Designing a minibinder for anaphase-promoting complex subunit 10

An arginine on a β-strand, its charged side chain met by a glutamate of the binder, marks the site studied here on anaphase-promoting complex subunit 10 from Chytriomycetaceae. Beside it lie helices rich in phenylalanine and leucine. The binder is a 68-residue protein with an N-terminal loop and two helices. All structures and effects described here are predictions from modelling, and none has been checked by experiment.

Target sequence: MAAKDGDDCEGLRNVSAIGAWSVSSHKLSGGFGAESLWDGNLDTFWQSDGPQPHLINIQFMRKTDLHLMRIYFDYRQDESYCPSKISIRAGSTPQDVQELHLLELEEPIGWISVDLRDETTGHALHAHLVQVAILANHQNGKDTHVRQIQLYAPLKNSVLEEIPFSTAEFLMYVHPFRFLFLLSLVD

Starting binder: MFEFKYDKKILKKQLIKYAKEIKELLKELLELLSKNGGSKKEIKKQQIKILEYVVVFEEMLEIYMAQQ

Folding the sequences together gives this model.
């Protein structure tokens, strides 16, 4: 069951950028591909051009603890392209995913939050792959628009334990010269 | 697990974006520290926000280096 809006992302890190995003199909005329799902621009969207169900795969290099997914919809703009039924699945490969949530959306406008934690234990989802399947659109539309998906993970306790408690030690850890050096490795 | 593939040009843009955001967040932390009235809560919240970005930056860099 999807959580109501207003879920707090405080203390969570946005791991969307560390995922590898792929889609089952997309319109080829530029700007409708998977990058529109996580580029931070709510005016752009991924548009499918293949058969249903339309699939979005988000793969991580190693198993990642996931707490929350947020999905942005705009029924007023998207109408028959706006999803009405989606399945959220997770696993290690597309062949072993299992359904976590099945959502029916009634003319959604805005962010919808989905709690990815295990309902029984409260532990974060630990997965290599998250799949969002668009099973149906409003008005019996064939192709779909999705404007943004965000995935959030908790900060690990080990990271918090490694951070010095004094302000001076913290500033040494996050010093801008450290990041300049790290960026030089990118070239 | 199946093959992981990531667009290195996009990842490089994200690394640069995150470095700039961390720099701005650090500037805000320094401003909070210069205030005599800044609360420990505000300072801790800003430190945690910086950590959220730093951890993701380091994860992206690891992926970037692994895709060589």
């Amino acid at each position: 069951m999807a959580a109501k809006d207003g879920d707090d992302c405080e203390g969570l890190r946005n791991v969307s950028a560390i995922g590898a995003w792929s889609v089952s199909s997309h319109k080829l005329s530029g700007g409708f591909g998977a990058e529109s799902l996580w580029d931070g621009n709510l005016d752009t969207f991924w548009q499918s051009d293949g058969p249903q169900p339309h699939l979005i795969n988000i793969q991580f290099m190693r198993k990642t603890d996931l707490h929350l997914m947020r999905i942005y919809f705009d029924y007023r703009q998207d109408e028959s392209y706006c999803p009405s039924k989606i399945s959220i699945r997770a696993g290690s490969t597309p062949q072993d995913v299992q359904e976590l949530h099945l959502l029916e959306l009634e003319e959604p406008i805005g962010w919808i939050s989905v709690d990815l934690r295990d309902e029984t234990t409260g532990h974060a989802l630990h997965a290599h792959l998250v799949q969002v399947a668009i099973l149906a659109n409003h008005q019996n539309g064939k192709d779909t628009h999705v404007r943004q998906i965000q995935l959030y993970a908790p900060l690990k306790n080990s990271v918090l334990e490694e951070i010095p408690f004094s302000t001076a030690e913290f500033l040494m850890y996050v010093h801008p010269f450290r990041f300049l050096f790290l960026l030089s490795l990118v070239d | 697990m199946f093959e992981f593939k990531y667009d290195k040009k996009i990842l490089k843009k994200q690394l640069i974006k995150y470095a700039k955001e961390i720099k701005e967040l650090l500037k805000e932390l320094l401003e909070l520290l210069s205030k005599n009235g800044g609360s420990k809560k505000e300072i801790k919240k800003q430190q945690i926000k910086i950590l959220e970005y730093v951890v993701v930056f380091e994860e992206m860099l690891e992926i970037y280096m692994a895709q060589q």

The arginine is the target's Arg13, and its partner is the binder's Glu59. Each mutant is compared with the parent, the best design up to that point. Mutations are always in the binder.

1. Leucine in place of Ala19, leucine in place of Ile48 and tyrosine in place of Val55 are predicted to impair binding severely. In the parent, Ala19 touches the target's Leu183, Ile48 grazes its Gly11 and Leu155, and Val55 rests against its Arg13 and Leu155. The mutant cannot be placed reliably on the target. Larger side chains at 19 and 55 may overfill their spaces, but no single mutation can be blamed.

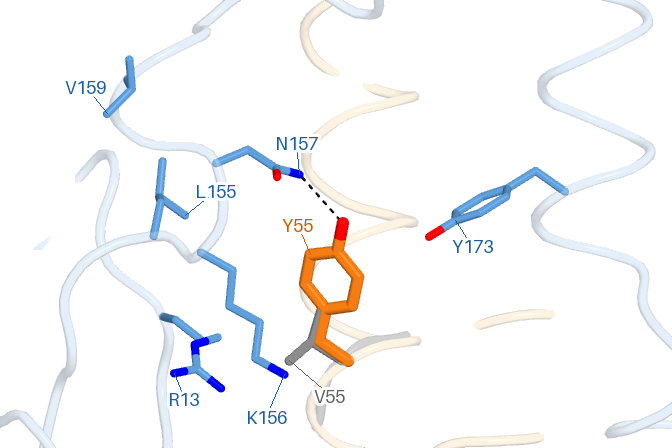
Tyrosine in place of Val55 near the target's Arg13, Leu155 and Tyr173, with the old side chain gray, the new one orange and target residues blue. Here and below, any dashes link polar atoms that lie close in one sampled model; some don't hold up in repeat predictions, and the text doesn't count them.

2. With methionine in place of Ile16 and tyrosine in place of Glu52, predicted binding is greatly impaired. Ile16 only brushes the target's Leu183, whereas Glu52 hydrogen-bonds to the backbone of the target's Gly11 and Leu12 and lies against its Arg13 and Leu155. No dependable complex emerges, perhaps because a rigid ring cannot follow the glutamate's path to that backbone.

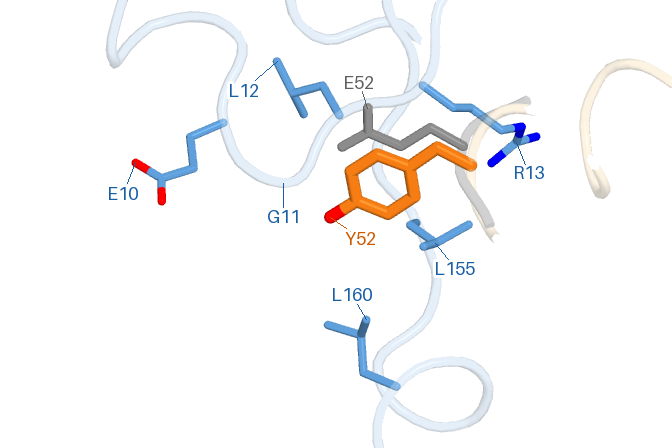
Tyrosine in place of Glu52, beside the target's Gly11, Leu12, Arg13 and Leu155.

3. Tyrosine in place of Phe4, leucine in place of Ile22 and methionine in place of Leu33 are together predicted to impair binding. Positions 22 and 33 keep their respective target partners, Phe179 and Thr167. Tyr4 still reaches the target's Ala20 and Gln59 but loses Phe60 and Met61, suggesting that a hydroxyl suits this nonpolar patch poorly. The binder's Gln14 also leaves the target's Ala17.

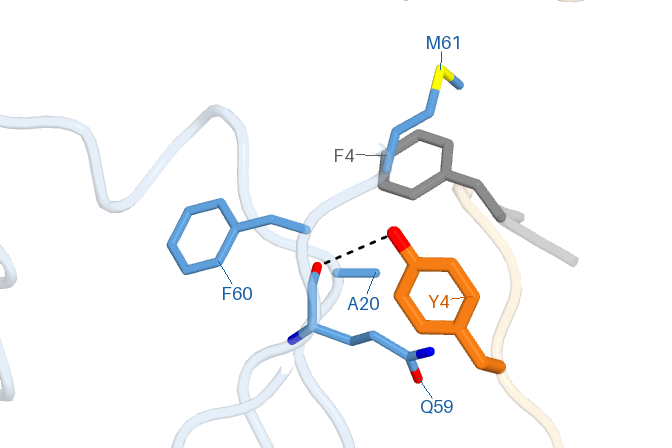
Tyrosine in place of Phe4, with the old binder laid onto the new pose, near the target's Ala20, Gln59, Phe60 and Met61.

4. The mutant with tyrosine in place of Ile10, leucine in place of Gln47 and glycine in place of Glu52 is predicted to impair binding sharply. Its position on the target is uncertain. In the parent, Ile10 meets the target's Trp38 and Gln47 its Phe170. Glycine removes the side chain that reaches the target's backbone at Gly11 and Leu12 and may also loosen the second helix, although the other mutations could contribute.

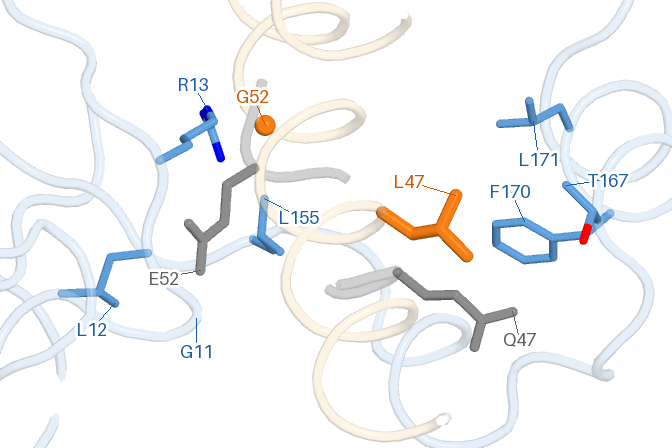
Glycine in place of Glu52 and leucine in place of Gln47, with the target's Gly11, Leu12, Arg13, Leu155 and Phe170.

5. Isoleucine in place of Glu59 and aspartate in place of Leu61 leave predicted binding essentially unchanged. Ile59 keeps contact with the target's Ile18 but cannot form the salt bridge to its Arg13, and Asp61 gives up the target's Leu182. The binder shifts, and its Glu52 now pairs with that arginine, which may offset the losses. The starting design remains the parent.

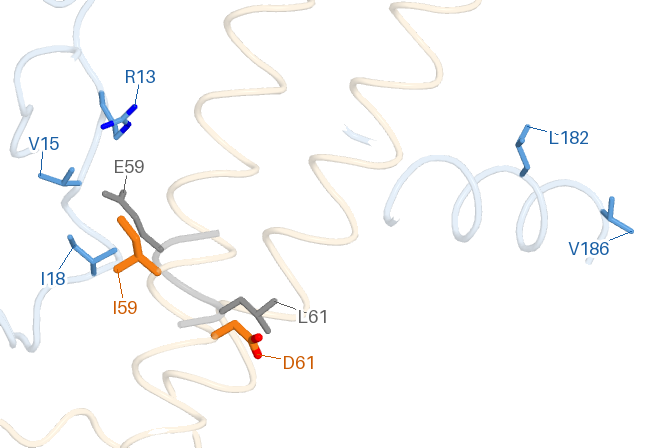
Isoleucine in place of Glu59 and aspartate in place of Leu61, with the target's Arg13, Ile18 and Leu182.

6. Methionine in place of Phe2, valine in place of Glu3 and leucine in place of Glu58 are predicted to impair binding heavily. Phe2 originally covers the target's Gln59, Thr93, Pro94 and Leu129, while Glu3 hardly engages the target. Glu58 forms a salt bridge with the target's Arg178, which leucine cannot reproduce. That loss is a plausible cause, but the model offers no trustworthy arrangement to inspect.

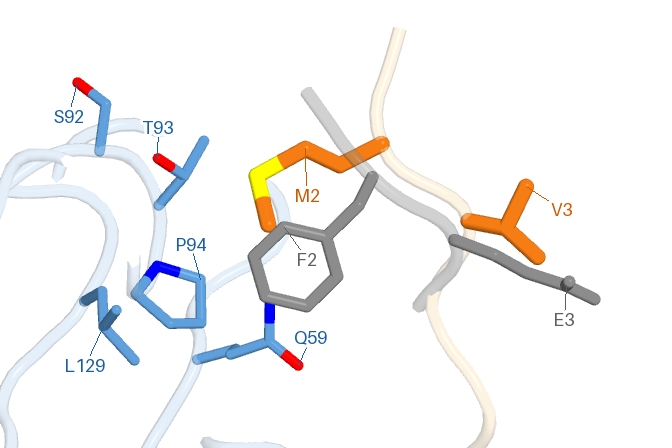
Methionine in place of Phe2 and valine in place of Glu3, near the target's Gln59, Thr93, Pro94 and Leu129.

7. For glutamate in place of Leu33, isoleucine in place of Glu58 and isoleucine in place of Glu62, the prediction is greatly impaired binding. The mutations remove the acidic partners of the target's Arg178 and Arg62 and put a charge where leucine met its Thr167. Again the binder finds no reliable position. Together with the previous mutant, this suggests that Glu58 matters, without isolating it.

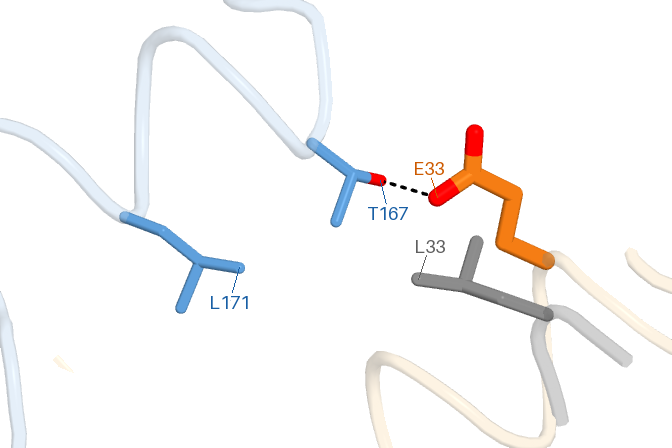
Glutamate in place of Leu33, near the target's Thr167 and Leu171.

8. Proline in place of Phe2, asparagine in place of Lys5 and glutamine in place of Ile10 are predicted to improve binding. Pro2 retains only the target's Gln59 and Thr93, and Asn5 stays peripheral. Gln10 keeps the target's Trp38 and also reaches its Glu35 and Asp39, acidic neighbours that should suit an amide better than a hydrocarbon. The binder's Gln14 gains a hydrogen bond to the target's backbone nearby. Credit cannot be divided, and all three mutations pass into the new parent.

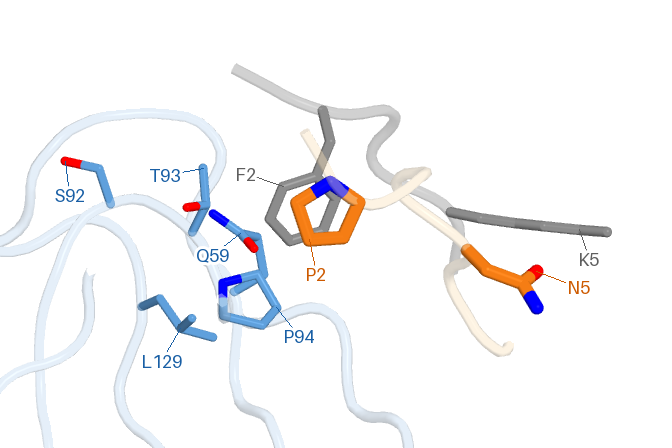
Proline in place of Phe2 and asparagine in place of Lys5, near the target's Gln59, Thr93 and Pro94.

9. Tyrosine in place of Gln10, tryptophan in place of Glu21 and isoleucine in place of Met60 are predicted to impair binding drastically. The parent's Glu21 has no lasting target contact, and its Met60 touches the target's Ala17. The mutant yields no credible complex. As in mutant 4, it carries Tyr10, so the space beside the target's Trp38 may not accept a ring.

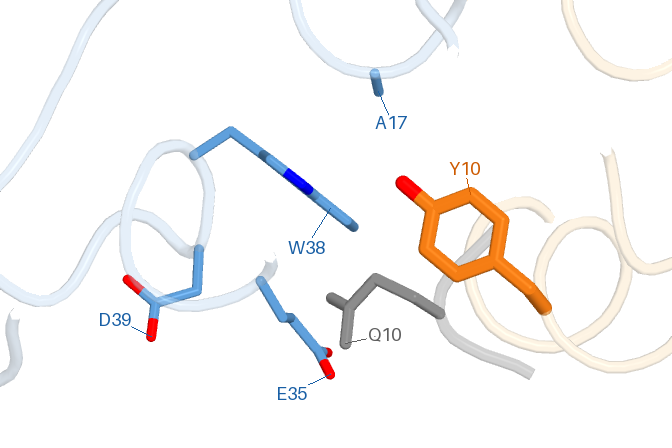
Tyrosine in place of Gln10, among the target's Ala17, Glu35, Trp38 and Asp39.

10. Lysine in place of Glu52, combined with tyrosine in place of Phe57, is predicted to improve binding. In this parent, Glu52 lies along the target's Gly11, Leu12, Arg13 and Leu155 without its earlier hydrogen bond to Gly11. Lys52 donates hydrogen bonds to the backbone of the target's Cys9 and Leu12 and stays against Leu155. Tyr57 keeps the target's Phe179 but loses Leu182 and Leu183. The lysine's amino group, well suited to backbone carbonyls, seems the likelier source of the gain. Both mutations are carried forward.

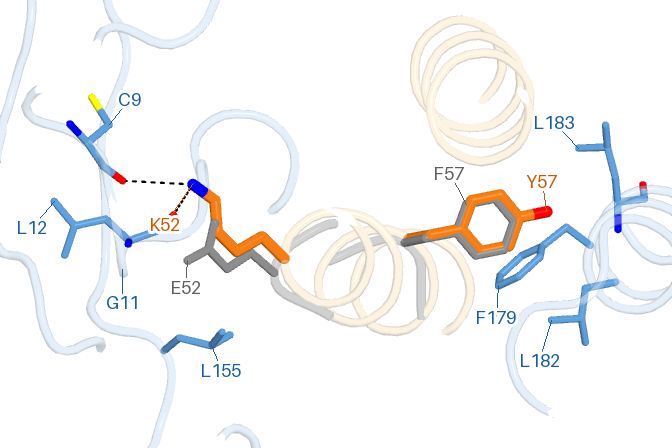
Lysine in place of Glu52 and tyrosine in place of Phe57, with the target's Cys9, Leu12, Leu155 and Phe179.

11. With glutamate in place of Gln14 and methionine in place of Glu59, binding is predicted to be severely impaired. Glu14 still touches the target's Ala17 and Trp38, but loses a hydrogen bond to the backbone of its Asp39 and brings negative charge to an acidic patch. Met59 keeps the target's Ile18 and loses the salt bridge to its Arg13. Mutant 5 tolerated that loss, but had a glutamate at 52 to take over.

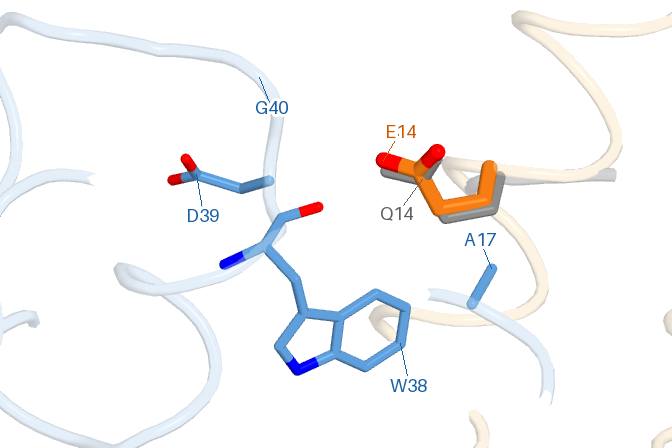
Glutamate in place of Gln14, near the target's Ala17, Trp38 and Asp39.

12. Arginine in place of Lys52 and glutamine in place of Tyr53 are predicted to impair binding greatly. Arg52 lies against the target's Gly11, Leu12 and Leu155 but makes neither of the lysine's backbone hydrogen bonds, so positive charge alone appears insufficient. Tyr53 only skims the target's Asp5 and Gln53 makes no steady contact, although losing the ring could affect the binder's own fold.

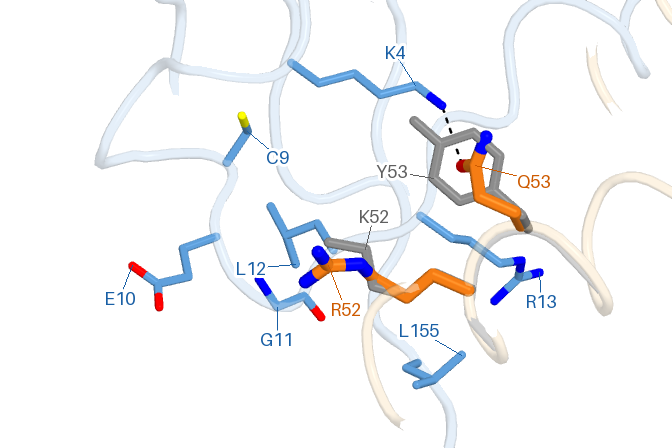
Arginine in place of Lys52 and glutamine in place of Tyr53, with the target's Cys9, Gly11, Leu12 and Leu155.

13. Aspartate in place of Met1 and lysine in place of Leu26 make little difference to predicted binding. Position 1 has no stable contact in either form. Leu26 sits against the target's Val174, His175 and Pro176. Lys26 preserves much of this contact, presumably through its aliphatic stem, and hydrogen-bonds to the backbone of the target's Leu171. The parent is retained.

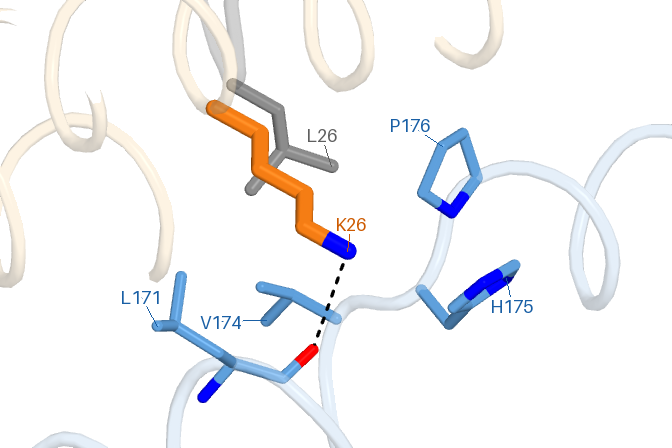
Lysine in place of Leu26, beside the target's Leu171, Val174, His175 and Pro176.

14. Predicted binding is about the same with arginine in place of Lys13, threonine in place of Leu26 and methionine in place of Leu61. Neither side chain at binder position 13 holds a target contact. The short Thr26 only grazes the target's Leu171 and Val174, while Met61 adds the target's Leu183 to its contact with Leu182. Positions 26 and 61 both seem permissive, and the mutations are not adopted.

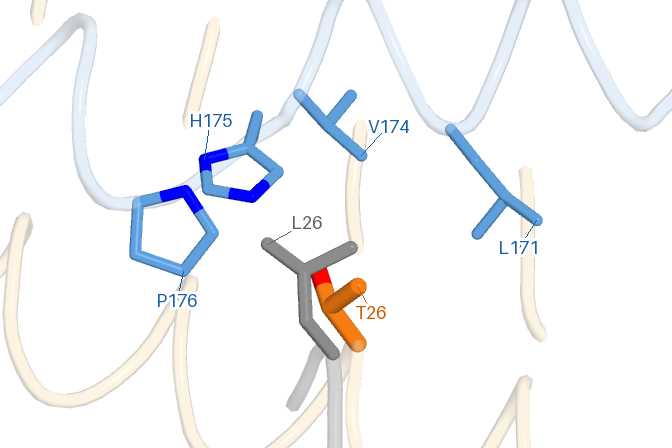
Threonine in place of Leu26, near the target's Leu171, Val174 and Pro176.

15. Arginine in place of Lys17, methionine in place of Leu30 and leucine in place of Ile50 are predicted to leave binding much as it is. Position 17 loses only marginal contacts. Met30 still meets the target's Leu171, and Leu50 its Phe170 and Val174. These nonpolar surfaces appear to accept similar side chains interchangeably, and the parent stands.

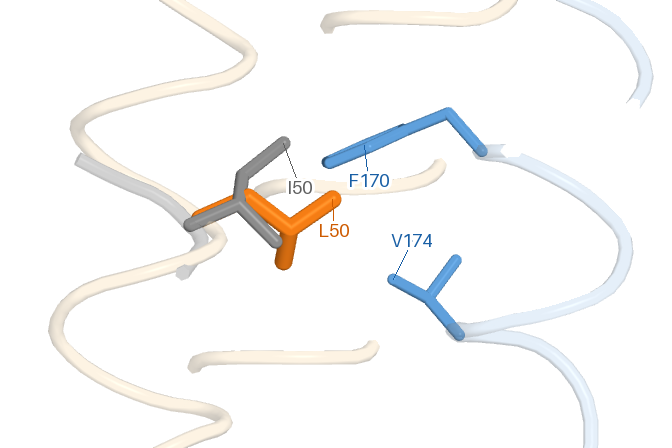
Leucine in place of Ile50, against the target's Phe170 and Val174.

16. Phenylalanine in place of Gln47 and valine in place of Met65 are predicted to impair binding substantially. Gln47 lies against the target's Ile163 and Phe170, whereas Phe47 meets its Val174 instead. The binder shifts, and its Leu26 loses the target's Val174 and Pro176. Since Met65 has only a faint contact with the target's Leu185 to lose, the bulky ring is the more probable cause.

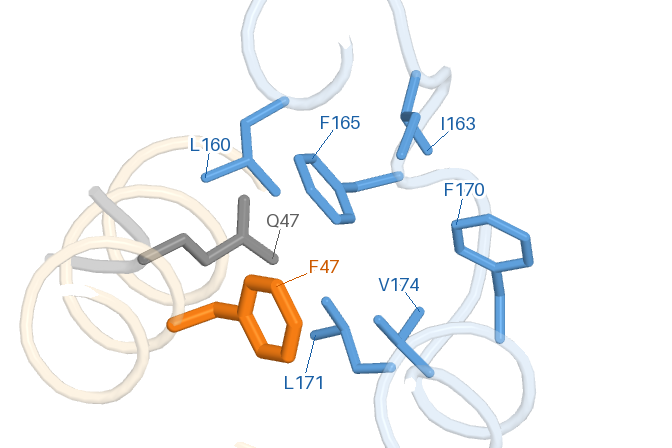
Phenylalanine in place of Gln47, among the target's Ile163, Phe170 and Val174.

17. Arginine in place of Lys13, lysine in place of Asn36 and leucine in place of Met60 are predicted to improve binding. The binder's Arg13 forms a salt bridge with the target's Glu35, Leu60 moves from the target's Ala17 to its Ile18, and position 36 stays clear of the interface. As the binder shifts, its Tyr6 hydrogen-bonds to the backbone of the target's Ala17, and its Asp7 moves away from the like charge of Glu35. The same arginine made no contact in mutant 14, so its pairing may depend on this shift. All three mutations are kept.

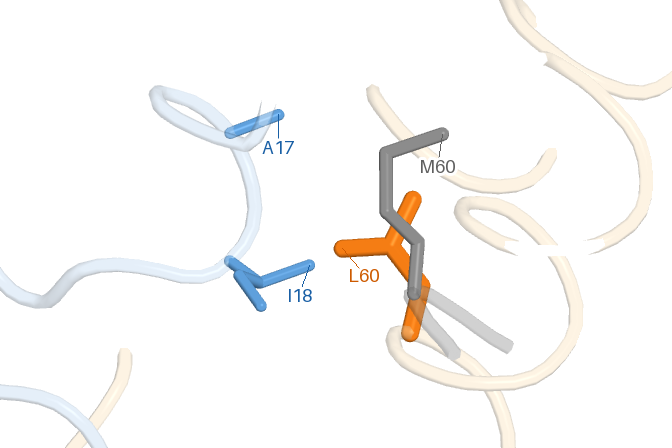
Leucine in place of Met60, beside the target's Ala17 and Ile18.

Mutant 17 is the best design overall and is predicted to bind far better than the starting design, with a confidently modelled interface. It carries Pro2, Asn5, Gln10, Arg13, Lys36, Lys52, Tyr57 and Leu60.

Final binder: MPEFNYDKKQLKRQLIKYAKEIKELLKELLELLSKKGGSKKEIKKQQIKILKYVVVYEELLEIYMAQQ

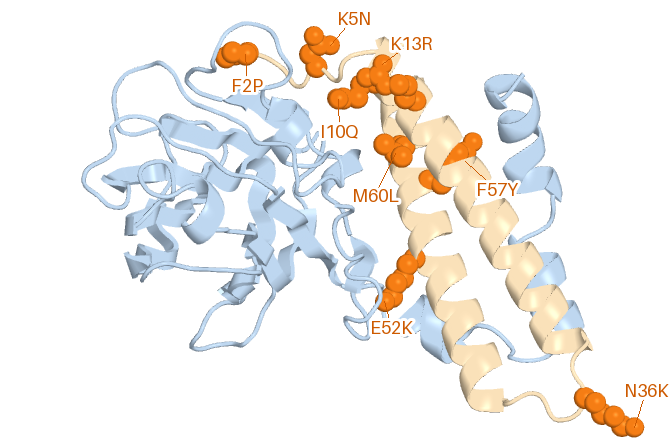
The whole final complex, with the target pale blue, the binder pale orange and side chains that differ from the start shown as orange spheres.

The predictions favor a binder that matches the target's charges around a nonpolar core, although every mutant combines several mutations and so each preference is an inference. On the second helix, glutamates at 58, 59 and 62 pair with the target's Arg178, Arg13 and Arg62, respectively, and lysine at 52 reaches the backbone of its Cys9 and Leu12. On the first helix, glutamines at 10 and 14 and arginine at 13 suit the target's surface around Glu35 and Trp38. Aliphatic side chains at 29, 50 and 51 cover the target's Phe170, those at 60 and 63 cover its Ile18, and an aromatic ring at 57 meets its Phe179. Phenylalanine at 4 fits against the target's Phe60 and Met61, while binder positions 26 and 61 tolerate variety. The predictions argue against aromatic rings at binder positions 10, 47, 52 and 55, glycine or arginine at 52, an acid at 14, and nonpolar replacements for Glu58.